Minibinder design against a bacterial DUF2470 domain-containing protein

Our target is a bacterial DUF2470 domain-containing protein: MAKKTLHTWEIDEIVQHMNEDHEDSLLLYARHHGGHTDAIEATLIDISQEACTLCIKALEGIKSVTIRLKRPVSDIKEAERGMVEMHFDALQGESFKSLERDLNAND

Our starting minibinder is: QRRRRRRSRRARRRALLAFFEELKAEFQEALAEPREELQQGRIDDPWKAPGLMSAFWRDMRREFSEFQRELRQ

Structure prediction before any mutation:
Amino acid sequence: MAKKTLHTWEIDEIVQHMNEDHEDSLLLYARHHGGHTDAIEATLIDISQEACTLCIKALEGIKSVTIRLKRPVSDIKEAERGMVEMHFDALQGESFKSLERDLNAND
Amino acid sequence: QRRRRRRSRRARRRALLAFFEELKAEFQEALAEPREELQQGRIDDPWKAPGLMSAFWRDMRREFSEFQRELRQ
Repeated sequence: MAKKTLHTWEIDEIVQHMNEDHEDSLLLYARHHGGHTDAIEATLIDISQEACTLCIKALEGIKSVTIRLKRPVSDIKEAERGMVEMHFDALQGESFKSLERDLNAND
Repeated sequence: QRRRRRRSRRARRRALLAFFEELKAEFQEALAEPREELQQGRIDDPWKAPGLMSAFWRDMRREFSEFQRELRQ
């Protein structure tokens, strides 16, 4: 029978890896995918087949945000690929938004 | 005198917009290959390209800021 969901040890591994090594990615996710452009810090607190949940620090305080994954993830390899894809999506989407907004506001 | 200063400000703004569009195009082009490689599953270390692209973005932001400063001088 094909595996359909993440085991607890896989979730723990993913969470630990992202928080130890990819804090920059988590912040990008919070700002772009989570819509919290004021986020200054983000940690991964949970991941499931369909979503991941971040704890973010922002101007208003600490809150959580849930981001839906584009594709279901059922193991560490799929989760890693999904996390990298989300990083690229955020870079492409956010990289010039603040500069473009500043340029347009000065018109 | 006042007309000359206004024309200079418009010229600087036009240069800034052109440089912004150039950097944007360069960054988008640089992302294309890593994204394709990820989709094809041909990557030994999936996190290498995201790190490099984030560093490239930081360098481009620095270049943009330096250009803004030059135009104000």

Every structure and binding effect described here is a computational prediction, not a measurement.

Round 1. For the F27L variant, predicted affinity declines. On the binder's second helix, F27 rests against target L91, S95 and F96, whereas leucine reaches only F96. The smaller side chain probably covers this mostly nonpolar patch less well. We keep the starting design as the parent sequence.

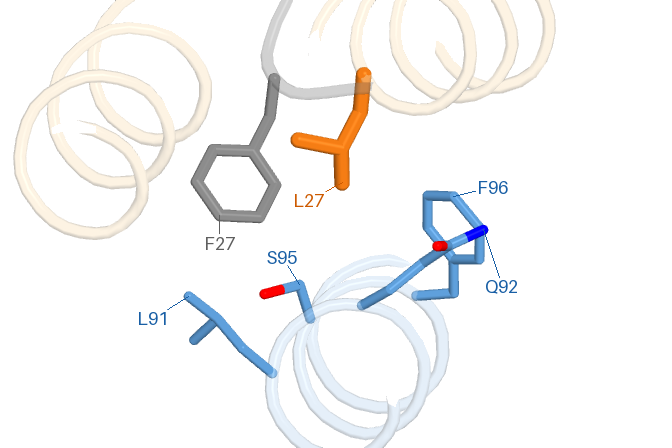
F27L beside target L91, Q92, S95 and F96, with the old side chain gray, the new one orange and target residues blue. These views use one predicted model apiece and draw its polar contacts as dashes; some don't hold up in repeat predictions, and the text doesn't count them.

Round 2. Basically, L23P with F64Y pushes predicted binding far downward, leaving no reliable placement on the target. Binder L23 only grazes target F96, but proline there could disrupt the second helix. On the third helix, tyrosine adds a hydroxyl where F64 meets the greasy target L99. Either could be responsible, and we keep neither.

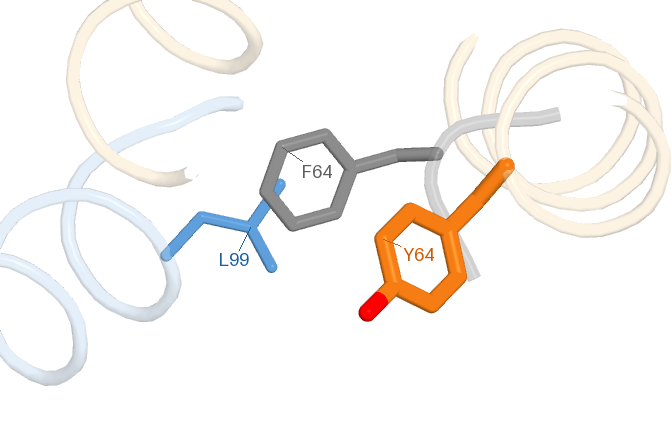
F64Y overlaid on the parent pose near target L99.

Round 3. Next comes F20M. Predicted affinity for the target: greatly improved. Methionine keeps phenylalanine's contacts with target L99, E100 and L103, giving up F96. Meanwhile, binder R13 gains a hydrogen bond to target N104. A flexible hydrophobic chain may fit here more comfortably than a rigid ring. This becomes the parent sequence.

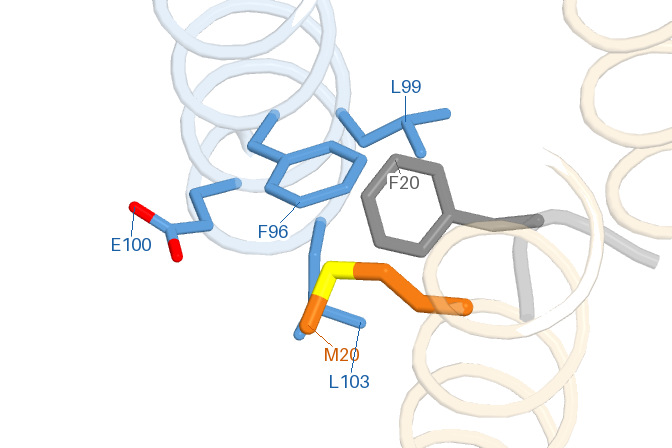
F20M among target F96, L99, E100 and L103.

Round 4. Now take L16V with F64V. Predicted outcome: a large loss of affinity. The valines still touch the same target residues, L103 and L99 respectively, but the binder loses R13's hydrogen bond to target N104 and K24's salt bridge to target E100. Valine is shorter and less suited to helices, which may loosen the fit. Both replacements are dropped.

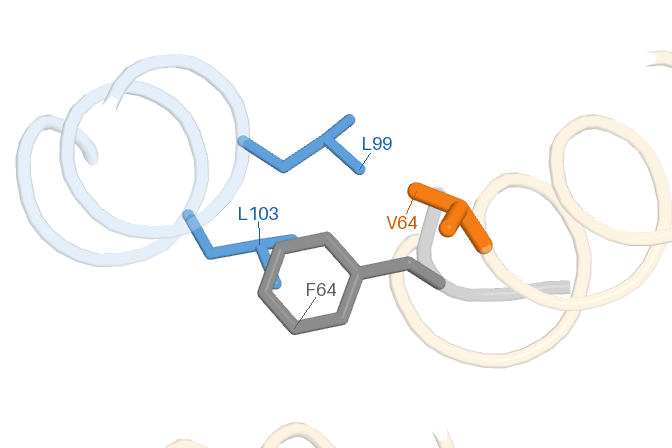
F64V near target L99 and L103.

Round 5. The way I see it, R61V is a large predicted loss for binding. On the third helix, R61 hydrogen-bonds to target S98 and forms a salt bridge with target D102. Valine only brushes target F96 and L99, and the binder shifts. It seems to offer neither arginine's polar bonds nor enough reach to compensate, so R61 stays.

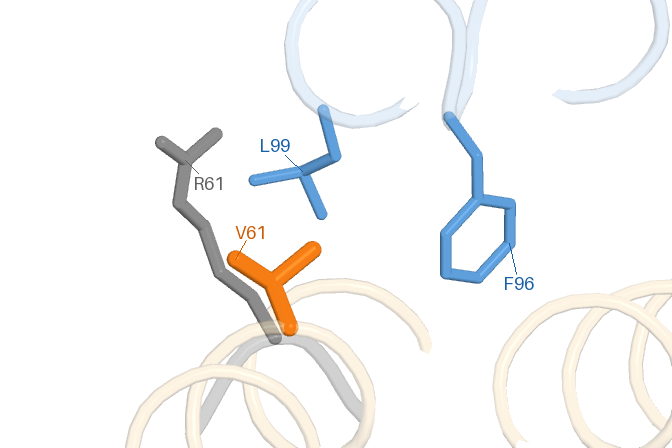
R61V near target F96 and L99.

Round 6. Carrying P50A and S65R, the modelled complex appears more stable than with the parent sequence. Binder P50 lies against target V84, H87 and F88; alanine keeps only H87 but adds a backbone hydrogen bond to it. Arginine gives the previously unengaged position 65 a salt bridge to target D102. Either could help, and both go forward.

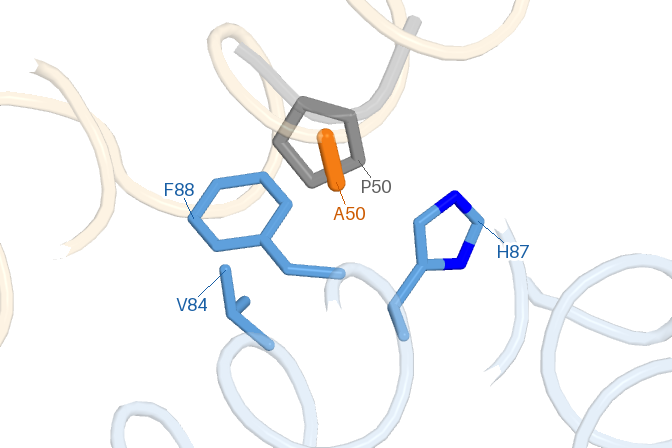
P50A beside target V84, H87 and F88.

Round 7. For the A50M and M53I variant, predicted affinity declines. Methionine at 50 reaches target H22 and V84 as well as H87, but loses the backbone hydrogen bond. Isoleucine at 53 keeps the contact with target F88. Extra bulk at 50 may disturb the fit, though we cannot separate the two replacements. Both are discarded.

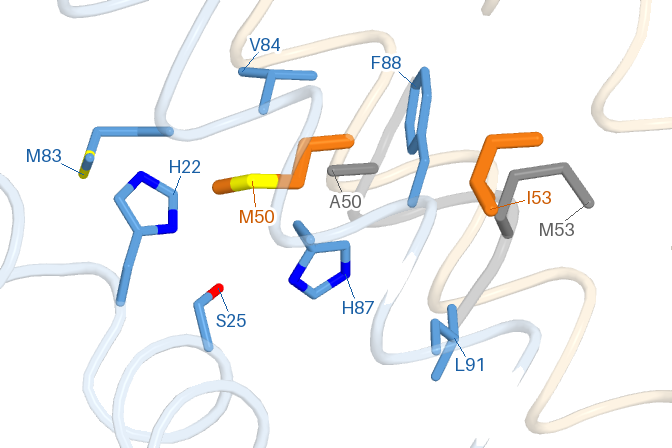
A50M and M53I near target H22, V84, H87 and F88.

Round 8. Basically, Q39R with Q68S leaves predicted binding about where it is. Binder Q39 hardly meets the target, and arginine finds no lasting partner. Position 68 trades a hydrogen bond to the backbone of target D102 for one to target N106, plausibly an even exchange. The parent sequence stands.

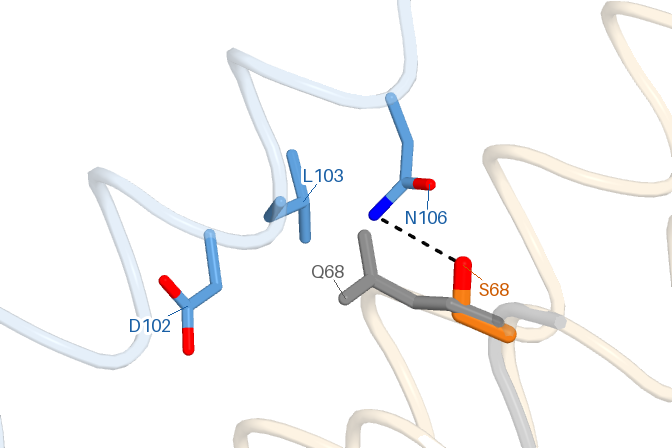
Q68S near target D102, L103 and N106.

Round 9. Next is R2E. Predicted affinity for the target: maintained. Neither side chain at this first-helix position holds a contact with the target, which probably explains why reversing the charge matters so little. We keep R2.

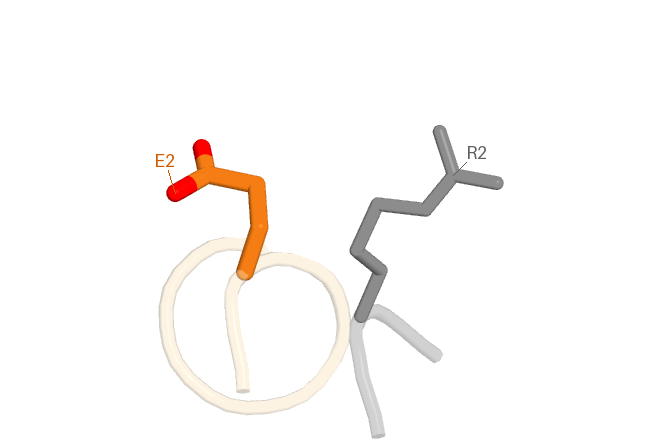
R2E, with no target residue close enough to draw.

Round 10. Now take L38F with Q68E. Predicted outcome: a loss of affinity. Like the leucine it replaces on the second helix, phenylalanine contacts target R81, V84, E85 and F88, though perhaps with more crowding. Glutamate at 68 loses the bond to the backbone of target D102, and that acidic neighborhood may repel it. Neither is retained.

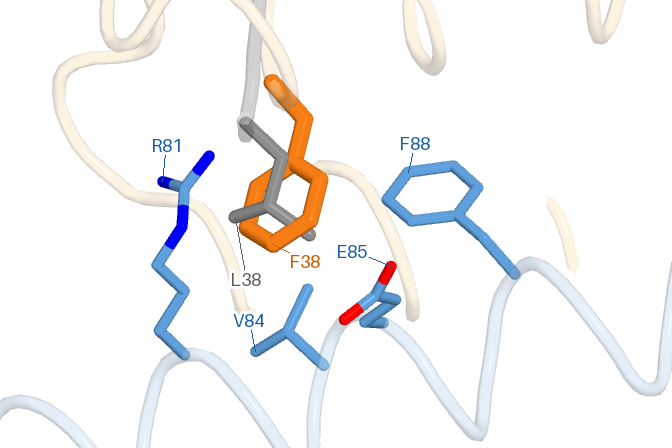
L38F among target R81, V84, E85 and F88.

Round 11. The way I see it, combining R5A, L16A, F27I and R58Y is a predicted gain for binding. Binder positions 5 and 58 have no steady target contact before or after, and A16 mostly withdraws from target L103. Position 27 exchanges target L91, Q92 and S95 for F96, while binder L23 picks up target L99. Recall that leucine at 27 also touches only F96, yet fares worse in round 1. The contacts do not explain this gain, and all four replacements enter the parent sequence with shared credit.

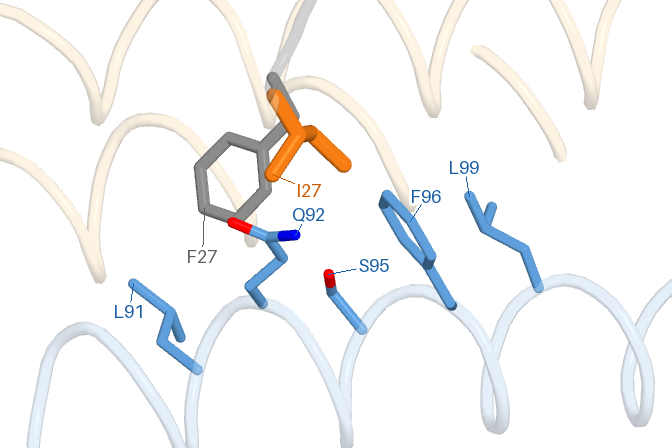
F27I near target L91, Q92, S95, F96 and L99.

Round 12. Carrying F64L, the modelled complex appears far less stable than with the parent sequence. Binder F64 now spans target L99, D102 and L103, whereas leucine touches F96 and L99. Binder Q68 also loses its hydrogen bond to the backbone of target D102. Since this replacement comes alone, we can infer that phenylalanine's particular size and shape matter here. F64 stays.

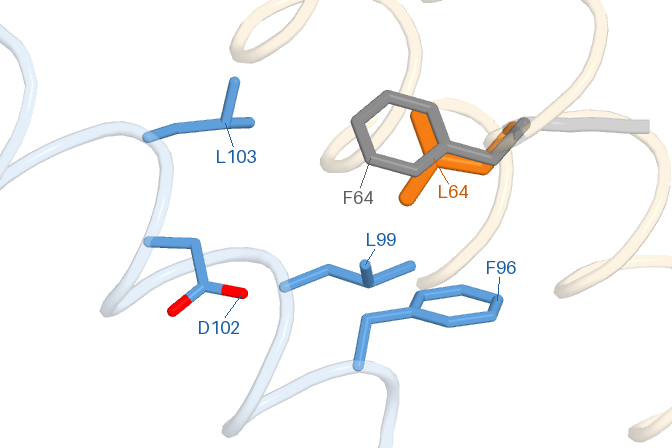
F64L among target F96, L99, D102 and L103.

Round 13. For the variant with G41E, W47D, M53F and W57L, predicted affinity declines steeply, and no dependable pose emerges. Binder W47 hydrogen-bonds to target H17 and nestles among M18, H22, S25, E80, M83 and V84. A small, charged aspartate is unlikely to fill that site. But the other replacements also remove a loop glycine and alter side chains facing target F88 and L91, so the cause stays uncertain. We reject the set.

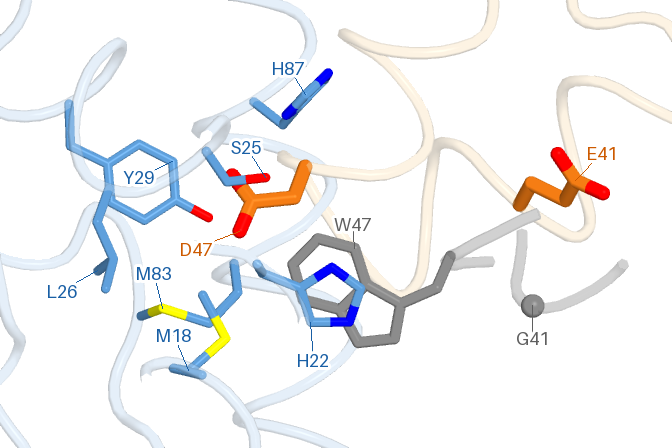
W47D and G41E overlaid on the parent pose, with target M18, H22, S25 and M83.

Round 14. Basically, the combination of P34A, W57A, R61M and Q68V pushes predicted binding neither way. Binder A34 still touches target F88, and V68 keeps target N106 while losing its hydrogen bond. Shrinking W57 gives up target S95, S98 and L99, precisely the residues that M61 now covers. That compensation, with binder R65 available to pair with target D102, may explain why losing R61 is tolerable here, unlike in round 5. We keep the parent sequence.

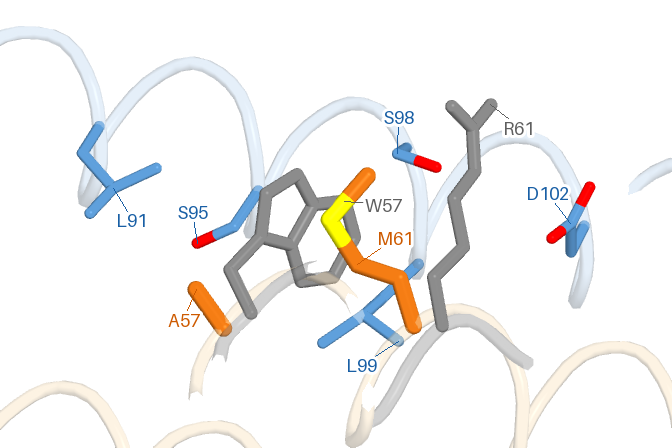
W57A and R61M beside target L91, S95, S98, L99 and D102.

Round 15. Next come L38I and S54E. Predicted affinity for the target: worsened. Isoleucine at 38 keeps target R81, V84 and F88 but loses E85. Glutamate at 54 preserves serine's hydrogen bond to target H87 and adds packing on H87 and L91, while binder A50 loses its backbone bond to H87. Altered branching or local crowding could be responsible, and both replacements are dropped.

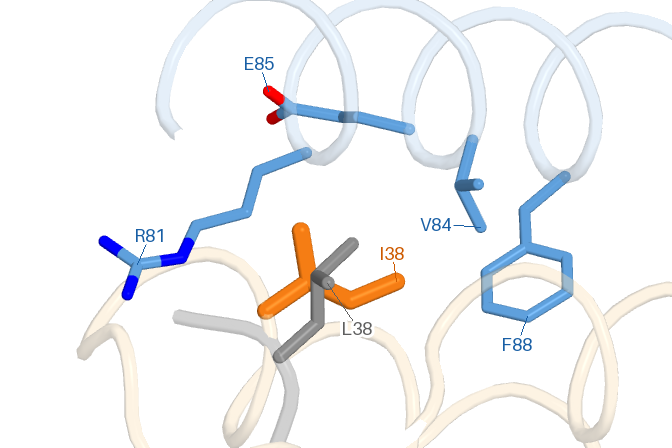
L38I among target R81, V84, E85 and F88.

Round 16. Now take R35T, W47T, A50H and F64R. Predicted outcome: a large loss of affinity, with no trustworthy placement. Threonines replace binder R35, which bonds to target D89 and Q92, and the extensively packed W47. Histidine adds bulk near target H87, and arginine brings charge toward target L99 and L103. With several likely causes, we cannot single one out, and nothing carries forward.

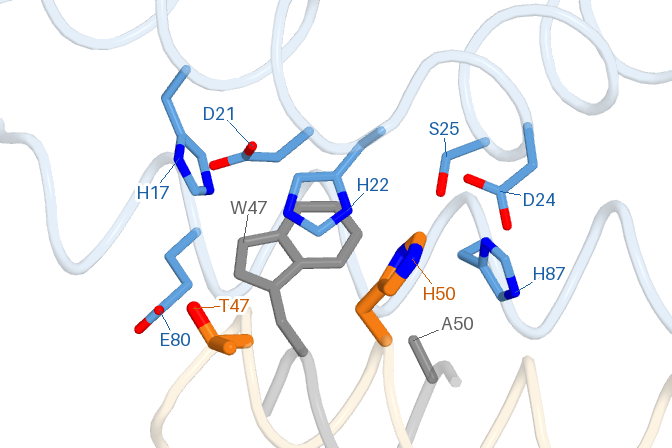
W47T and A50H overlaid on the parent pose near target H17, H22, S25, E80 and H87.

Round 17. The way I see it, R13H with R35I is a predicted non-event for binding. Histidine at 13 keeps target L103, loses N104 and replaces the salt bridge to D107 with a hydrogen bond. Isoleucine at 35 keeps target F88 but loses the bonds to D89 and Q92. Those polar links may contribute less than the packing that survives. The parent sequence is unchanged.

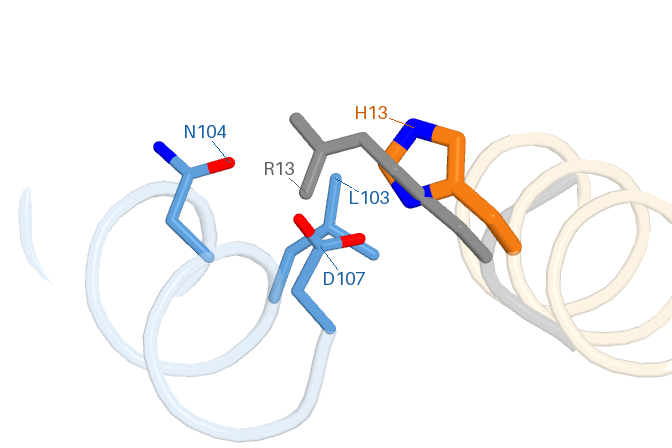
R13H beside target L103, N104 and D107.

Round 18. Carrying M53L, the modelled complex appears about as stable as with the parent sequence. Both side chains lie against target F88, suggesting that a similarly sized hydrophobic residue serves equally well. We keep M53.

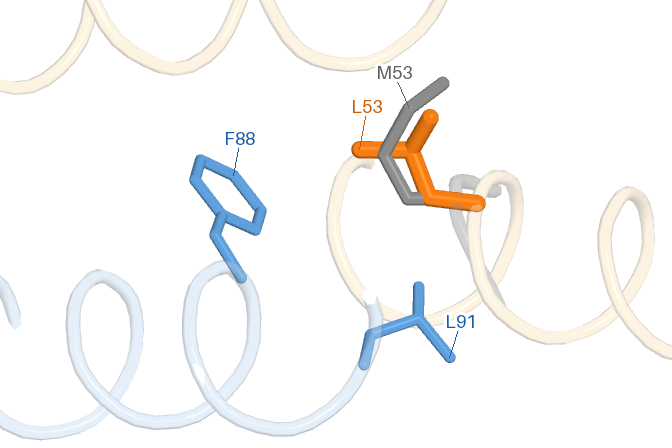
M53L near target F88 and L91.

Our best design is therefore the one from round 11, predicted to bind far better than the start. It carries R5A, L16A, M20 from F20M, F27I, P50A, R58Y and S65R, and its modelled interface is confident.

Its sequence is: QRRRARRSRRARRRAALAFMEELKAEIQEALAEPREELQQGRIDDPWKAAGLMSAFWYDMRREFREFQRELRQ

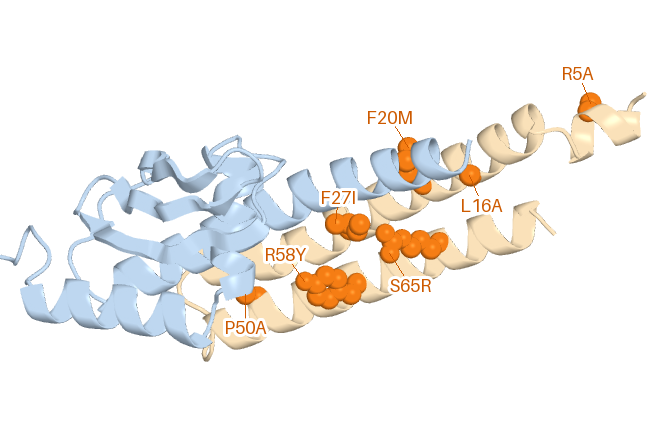
The final complex, with the target pale blue, the binder pale orange and side chains that differ from the start as orange spheres.

So what does this target want? The predictions favor well-fitted hydrophobic side chains on the binder's second and third helices. The clearest preferences are flexible methionine at 20 and phenylalanine at 64, both against target L99 and L103. With less certainty, since they change only in combination, the predictions favor tryptophan at 47 near target M18 and M83, leucine at 38 against target V84 and F88, and a small residue at 50 beside target H87. Binder position 27 works as isoleucine against target F96 in the final combination, and 53 accepts methionine or leucine against target F88.

Around this packing, the predictions favor arginines at binder positions 61 and 65 facing target D102, although methionine can stand in at 61 in a variant that also shrinks W57. The salt bridges from binder positions 13 and 35 appear dispensable. The predictions argue against replacing F64 or putting valine at 61 and, more tentatively, against shrinking W47, enlarging A50 or placing proline in the middle of a binding helix.